# Fitting a nanobody to release factor glutamine methyltransferase

We began with this nanobody: QVQLQESGGGLVQAGGSLRLSCAASEHLDDFLNIGWFRQAPGKEREFVAAITNVGGSTYYADSVKGRFTISRDNAKRTQYLQMSSLKPEDTAVYYCAASNILDLKPEPEDFEYWGQGTQVTVSS

Its target was release factor glutamine methyltransferase: MRVISGKAKGHKLKTIEGFQTRPTTDRIKETLFNMIAFDLPQCQFLDLFSGSGAIGIEALSRGAQQCIFVEKSKKACEIIIENLEHTKLQQYAVLLQKDVEEALSLLKLQQKKFDIIFLDPPYQSVLAEEVCSKIVEYGLLKQQGYIIWERSAQIQRKEICGLNMVKEKNYKTTVMTFLALEEKEV

This is the structural model for those sequences.
């Protein structure tokens, strides 16, 4: 895995060995970041279930103002720190070694709001729907912001109160769903 | 419930050395970041030093760099602050702290758990 574009273009990233995860392919990551390229400069980015940090690090490389990484796994957090140091992006990063519920509660207390929230949970759609519901409840998404949910094509999306699907990209085994606040059209 | 207990404070003459210890109720690897803050009379609590659980990376305030060394002993659940070349300006209450938040500009609000503090007094 490597950084595709921006300040850290071409840097190799360590991956998580021995974890049972389904990482985004390099092709899908490139397509995603090309679609959101105009929104990245100076954005506040939240990388939930960060794994090796590949998504958040790409966002930082392409000009995100800050990325908050949420990852419960001690081993994954070690890899995120190493990748941030290698790419020299650590000054733009905050790492929360917490489960997602704890992290979202903390971010609510800190009154944080994000332009882009990415999630690729290792488990099924029920967890993703719960996380999205809490994002809305806690007010973590800016009015013009959106959630990007990567899921298996075998997982059916259910409607989430307070969020509209504004775009969906289908690949063979993967679906990329963009969700925005229902009152975004002003 | 996480508890942190400092020890090793006391009175020392300028130019002397002192080692502070912080015993934790939890394994140190359960925290992303552990460290020390200090507060002099009439001043705000300020960052002194921290050590991460990854590779043992250390961070120091400019005022103590080269004189203080932070370390840890995971088997004993204890972190240490070795203070050398002490100055009267180092006089403060020293607090042990721990967190699962890592930000390279550490502020007191980034640390979730605190000890009771130990007094260090450096006489001229």
């Amino acid at each position: 895995m490597r950084v595709i574009s921006g300040k850290a273009k071409g840097h190799k990233l360590k991956t998580i060995e021995g974890f049972q995860t389904r990482p985004t392919t390099d092709r899908i990551k490139e397509t995603l970041f090309n679609m959101i390229a105009f929104d990245l400069p100076q954005c506040q980015f939240l990388d939930l279930f960060s794994g090796s940090g590949a998504i958040g690090i790409e966002a930082l490389s392409r000009g995100a103002q800050q990325c908050i990484f949420v990852e419960k796994s001690k081993k994954a957090c070690e890899i995120i720190i190493e990748n941030l140091e290698h790419t020299k992006l650590q000054q733009y990063a905050v790492l929360l070694q917490k489960d997602v519920e704890e992290a979202l509660s903390l971010l609510k207390l800190q009154q944080k709001k994000f332009d882009i929230i990415f999630l690729d949970p290792p488990y099924q759609s029920v967890l993703a729907e719960e996380v999205c519901s809490k994002i809305v409840e806690y007010g973590l998404l800016k009015q013009q912001g959106y959630i990007i949910w990567e899921r298996s094509a075998q997982i059916q999306r259910k409607e989430i109160c307070g969020l509209n699907m504004v775009k969906e990209k289908n690949y063979k085994t993967t679906v990329m769903t963009f969700l925005a606040l229902e009152e975004k059209e002003v | 419930q996480v508890q942190l207990q400092e020890s090793g404070g006391g009175l020392v003459q300028a130019g002397g050395s002192l080692r502070l210890s912080c015993a934790a109720s939890e394994h140190l690897d359960d925290f992303l970041n552990i460290g020390w803050f200090r507060q002099a009379p009439g001043k705000e609590r300020e960052f002194v030093a921290a050590i991460t659980n990854v590779g043992g990376s250390t961070y120091y305030a400019d005022s103590v760099k080269g004189r203080f060394t932070i370390s840890r002993d995971n088997a004993k659940r204890t972190q240490y602050l070795q203070m050398s070349s002490l100055k009267p300006e180092d006089t403060a209450v020293y607090y042990c702290a721990a967190s699962n938040i890592l930000d390279l500009k550490p502020e007191p609000e980034d640390f979730e758990y605190w000890g009771q503090g130990t007094q260090v007094t450096v006489s001229s």

Every structure and binding effect here was computed, not measured. Numbering runs sequentially along each chain, without an antibody scheme.

Picture the binder's CDR3 lying along a target strand, with Asn100 and Leu102 making backbone hydrogen bonds to the target's Gln97 and Leu95. Binder Glu112 formed a salt bridge with target Lys98. CDR1 rested on the same strand, while CDR2 leaned against the target helix carrying Glu78 and Ile81. This design was our first incumbent, the best so far, to which edits were applied.

## 1. I101V

Binder Ile101, in CDR3, lay against target Leu96 and Leu106. For predicted binding, I101V was detrimental, and we kept isoleucine. The variant could not be placed reliably. Valine is one carbon smaller and may have covered those leucines less well.

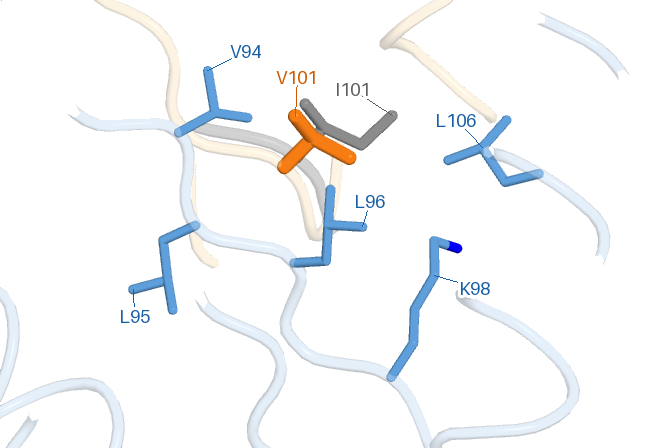
I101V, with the old side chain gray, the new one orange, and target residues including Leu96 and Leu106 blue. These views use one predicted model apiece and draw its polar contacts as dashes; only those that persist from model to model count as bonds in the text.

## 2. L102E

Next door, binder Leu102 touched target Ile81 while its backbone paired with Leu95. With L102E, predicted affinity fell far below the incumbent's. No dependable pose emerged, plausibly because burying a charge against hydrophobic side chains is costly.

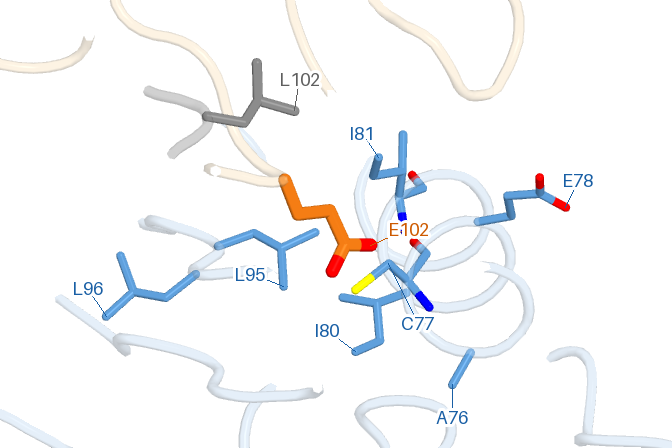
L102E laid onto the earlier pose, near target Ile81 and Leu95.

## 3. S57D

Over in CDR2, binder Ser57 only grazed target Glu85. When S57D was applied, modelled binding went down sharply. The binder's position became uncertain, and repulsion between the two acids is a reasonable guess at the cause.

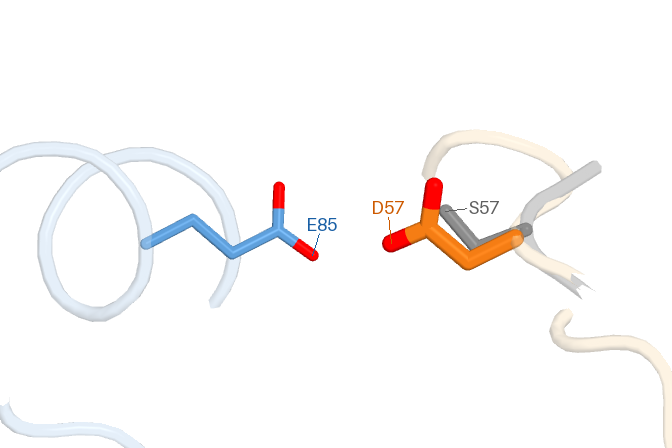
S57D laid onto the earlier pose, beside target Glu85.

## 4. E112Q

Now take binder Glu112, the CDR3 partner of target Lys98. Incorporating E112Q greatly reduced predicted affinity, so the starting design stood. The variant had no convincing placement. Glutamine keeps roughly glutamate's shape without its charge, which suggests that the charge mattered.

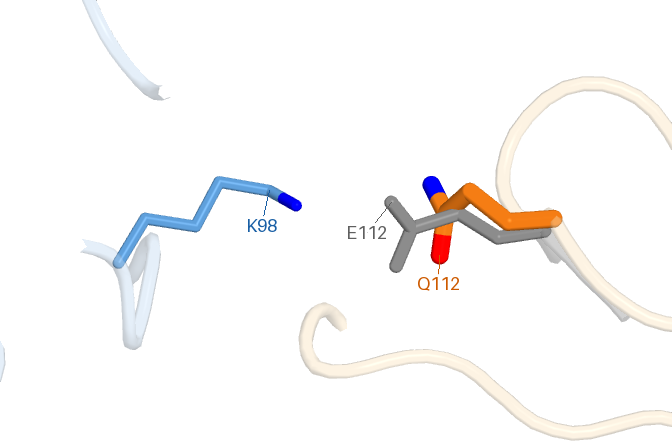
E112Q laid onto the earlier pose, beside target Lys98.

## 5. G55T

Binder Gly55, in CDR2, had no consistent contact with the target. When G55T was introduced, predicted binding improved, and this variant became the incumbent. Thr55 rested against target Glu85 and hydrogen-bonded to it, so a hydroxyl probably suited that acid. Binder Thr52 and Leu104 also picked up target Ile81 and Gln91, respectively.

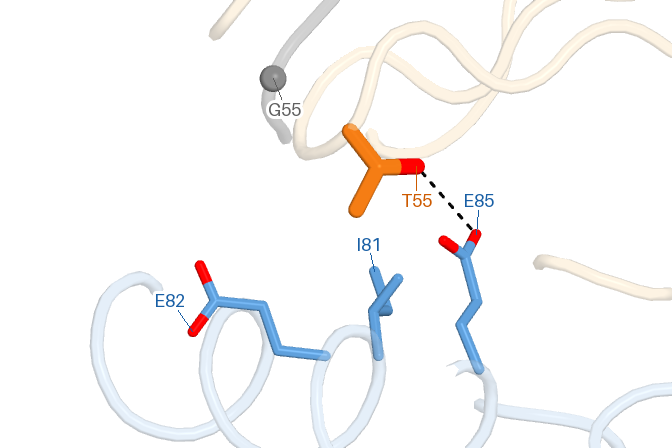
G55T with target Ile81, Glu82 and Glu85.

## 6. E112P

Binder Glu112 still held its salt bridge to target Lys98. The E112P variant showed reduced binding in the prediction and was dropped. Proline made no lasting target contact. As with glutamine, the missing charge was the likely cost.

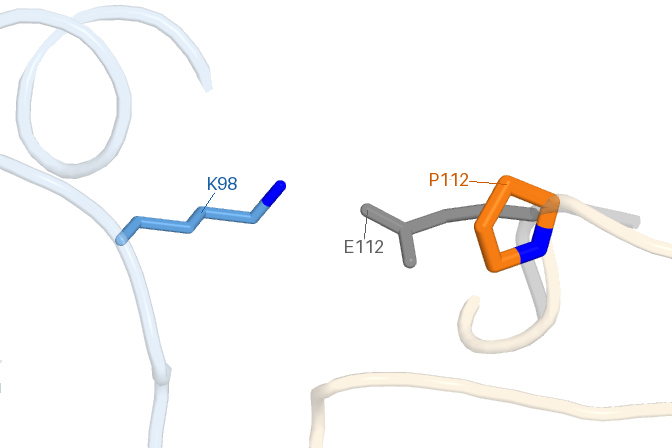
E112P with target Lys98.

## 7. V54S

Binder Val54, in CDR2, leaned on target Glu78 and Ile81. For computed binding, V54S was beneficial, and we carried it forward. Serine kept only the Glu78 contact. Perhaps a small polar group suited this acidic helix better than valine's methyl groups did.

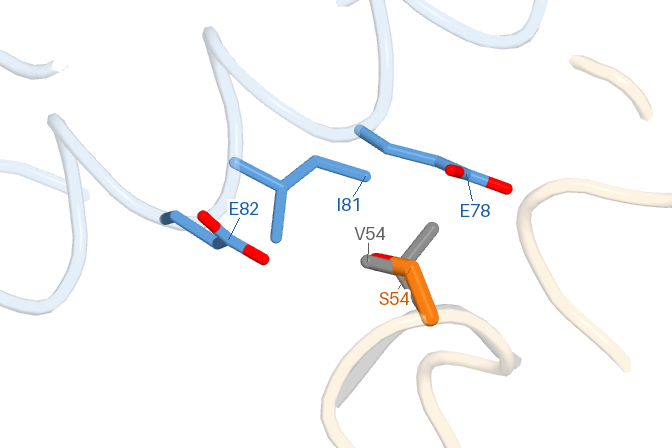
V54S with target Glu78, Ile81 and Glu82.

## 8. T52A and N100D

Binder Thr52, in CDR2, touched target Ile81, and Asn100, in CDR3, paired with target Gln97. With T52A and N100D together, predicted affinity decreased steeply, and neither was kept.

Ala52 lost its contact, while Asp100 preserved asparagine's. Elsewhere, binder Thr55, Tyr59 and Ile101 gained contacts with target Ile81, Glu85 and Leu106, respectively. These changes hardly explain so large a drop, and we cannot single out either edit.

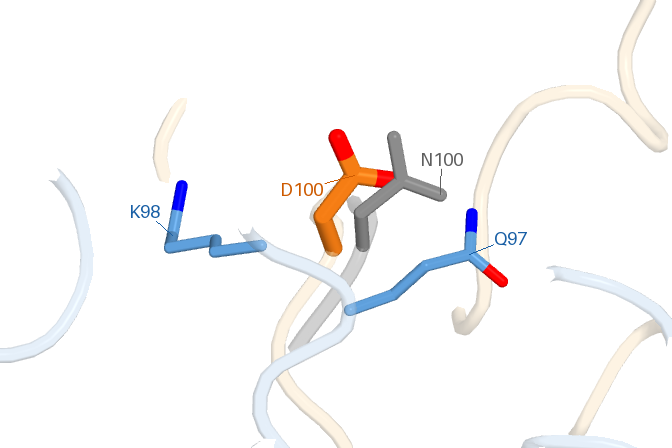
N100D with target Gln97 and Lys98.

## 9. L102N

Back in CDR3, binder Leu102 still met target Ile81 and Leu95. When L102N was applied, expected binding went far down, and leucine stayed. No reliable pose was found. Asparagine is neutral, so losing hydrophobic character could account for both this result and the glutamate one.

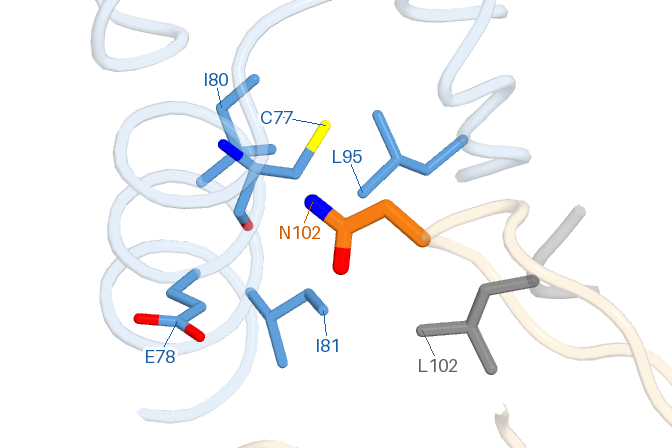
L102N laid onto the earlier pose, near target Ile81 and Leu95.

## 10. D30T and L32Y

In the incumbent's CDR1, Asp30 formed a salt bridge with target Lys74, and Leu32 covered target Leu95 and Gln97. Incorporating D30T and L32Y cut predicted affinity severely, and both were discarded. The pose was too uncertain to read. The lost charge, the bulky ring, or both could have been responsible.

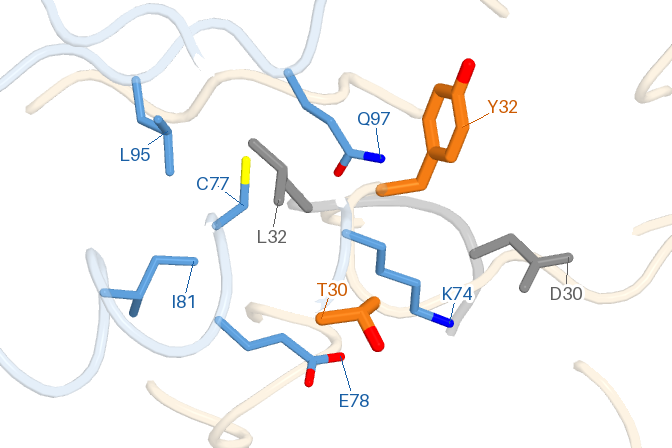
D30T and L32Y laid onto the earlier pose, near target Lys74, Leu95 and Gln97.

## 11. N33I and L102F

Binder Asn33, in CDR1, had no regular target partner, while Leu102 spanned target Ile81 and Leu95. When N33I and L102F were introduced, modelled binding improved, giving us a new incumbent.

Phe102 kept the backbone bond and nestled against target Ile81, Gln90 and Leu95. Binder Leu32 also reached Ile81, and binder Tyr59 hydrogen-bonded to target Glu85. The ring plausibly filled the space between helix and strand better, although Ile33, still without a partner, may have helped indirectly.

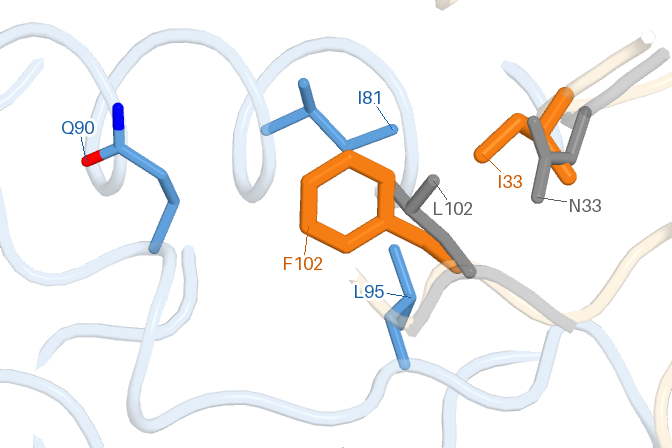
L102F and N33I with target Ile81, Gln90 and Leu95.

## 12. L32W and Y59N

Binder Leu32 now touched target Ile81, Leu95 and Gln97, and Tyr59, in CDR2, bonded to target Glu85. The variant with L32W and Y59N showed reduced predicted binding and was set aside.

Trp32 spread across target Lys74, Cys77, Glu78 and Ile81 and hydrogen-bonded to Gln97. Binder Asp30 regained target Lys74, and binder Ser54 traded Glu78 for Glu85. However, binder Asn59 made no stable contact, and Asn100 lost its pairing with target Gln97. Tryptophan may have crowded CDR3, though neither edit was tried alone.

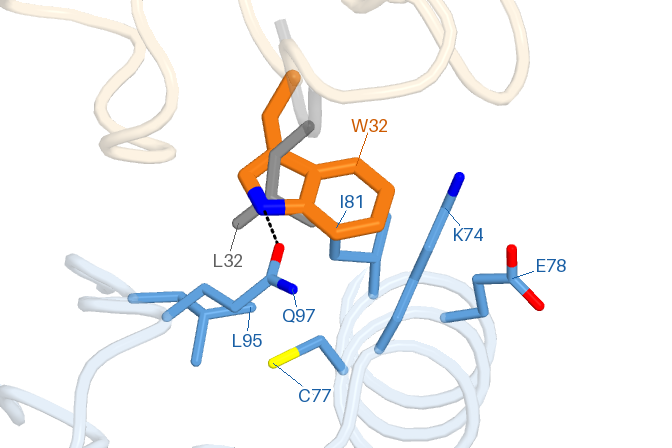
L32W with target Lys74, Cys77, Glu78, Ile81 and Gln97.

## 13. T55Y and E112R

Binder Thr55 met target Glu82 and Glu85, while Glu112 paired with target Lys98. With T55Y and E112R, computed affinity dropped far below the incumbent's.

Tyr55 retained only Glu82, and the Lys98 bridge vanished. Binder Asp30 and Asn53 gained bonds to target Lys74 and Glu78, and binder Ser54 shifted from Glu78 to Ile81. Losing the Glu85 bond and putting a positive charge near lysine could both have hurt.

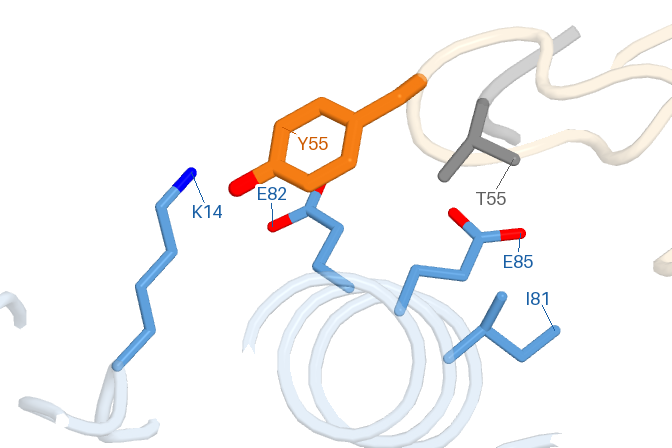
T55Y with target Ile81, Glu82 and Glu85.

## 14. S54V

Binder Ser54 touched target Glu78. When S54V restored the original residue, predicted binding went down, so serine stayed. Notice that valine reached more of the target: Glu78, Ile81 and Glu82. Covering acids with a nonpolar group probably cost more than the extra packing returned.

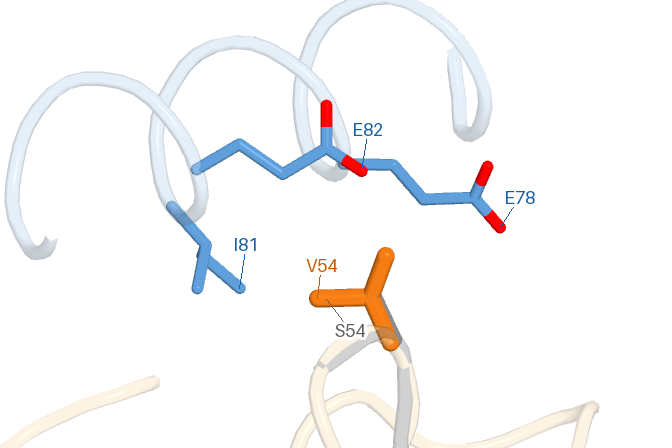
S54V with target Glu78, Ile81 and Glu82.

## 15. S57G and I101T

By now binder Ser57 hydrogen-bonded to target Glu85, and Ile101 lay against target Leu96 and Lys98. Incorporating S57G and I101T reduced expected affinity, and the incumbent stood.

Gly57 merely brushed Glu85, though binder Thr52 gained a bond to it, and Thr101 kept only Leu96. Binder Leu32, Phe102 and Glu112 lost their packing on Gln97, packing on Leu95 and bridge to Lys98, respectively. Either edit might have loosened the fit.

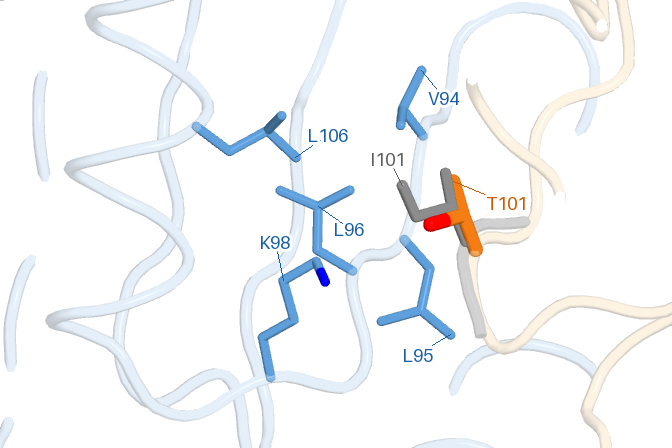
I101T with target Leu96, Lys98 and Leu106.

## 16. D30S

In this incumbent, binder Asp30 only skimmed target Lys74. When D30S was introduced, predicted binding held about steady, and we retained aspartate. Serine made similarly faint contact, suggesting that the charge contributed little in this setting.

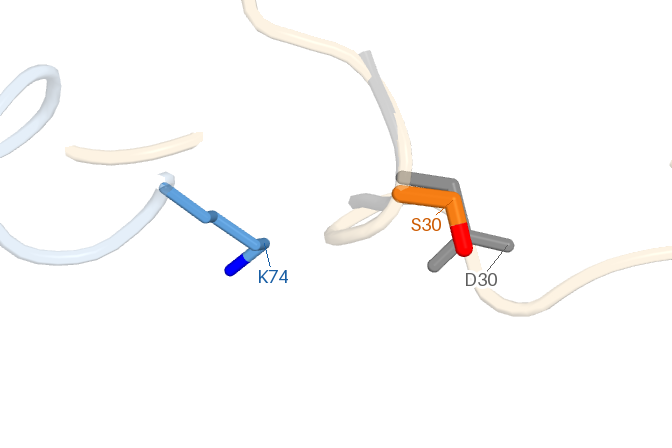
D30S with target Lys74.

## 17. D103N and P106F

In CDR3, binder Asp103 rested on target Val94, while Pro106 had no persistent contact. The variant with D103N and P106F showed improved predicted binding and became the incumbent.

Asn103 stayed on Val94, Phe106 found no regular partner, and binder Tyr59 lost its bond to target Glu85. The contacts do not explain the gain, and either edit could have supplied it.

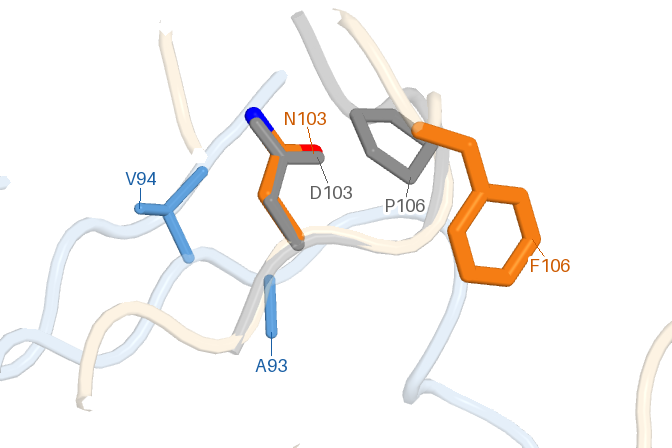
D103N and P106F with target Ala93 and Val94.

## What this target wants

The best design carried N33I, V54S, G55T, L102F, D103N and P106F. Its predicted binding was far better than at the start, and its interface was modelled with confidence.

Here is its sequence: QVQLQESGGGLVQAGGSLRLSCAASEHLDDFLIIGWFRQAPGKEREFVAAITNSTGSTYYADSVKGRFTISRDNAKRTQYLQMSSLKPEDTAVYYCAASNIFNLKFEPEDFEYWGQGTQVTVSS

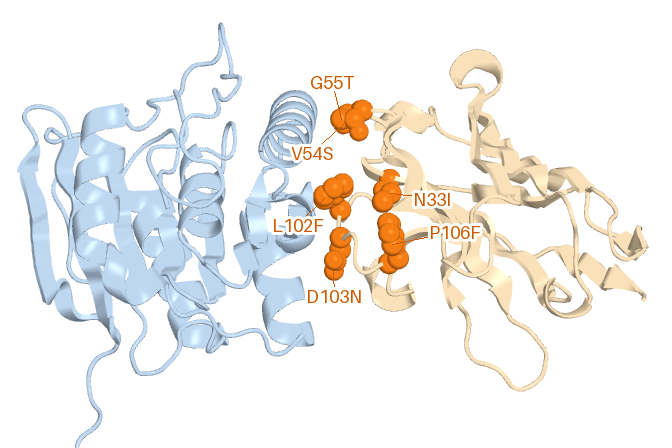
The final complex, with the target pale blue, the binder pale orange, and side chains changed from the start as orange spheres.

So what should you take away? The predictions favored a CDR3 paired with the target strand through the backbone of binder positions 100 and 102. They preferred isoleucine at 101, against target Leu96, and a large hydrophobic residue at 102, against target Ile81 and Leu95. At 112, they favored glutamate facing target Lys98.

Along the target's acidic helix, they favored small hydroxyl-bearing binder residues: Ser54 by Glu78, and Thr55 and Ser57 by Glu85. Binder Leu32, Thr52 and Asn100 also looked worth keeping, as did Ile33, Asn103 and Phe106, though that evidence came only from paired edits.

On the binder, the predictions argued against polar residues at 102, a smaller side chain at 101, valine at 54, aspartate at 57 and losing the negative charge at 112. Less certainly, they disfavored bulky aromatics at 32 and 55. Matching the local chemistry appeared to matter more than simply touching more of the target.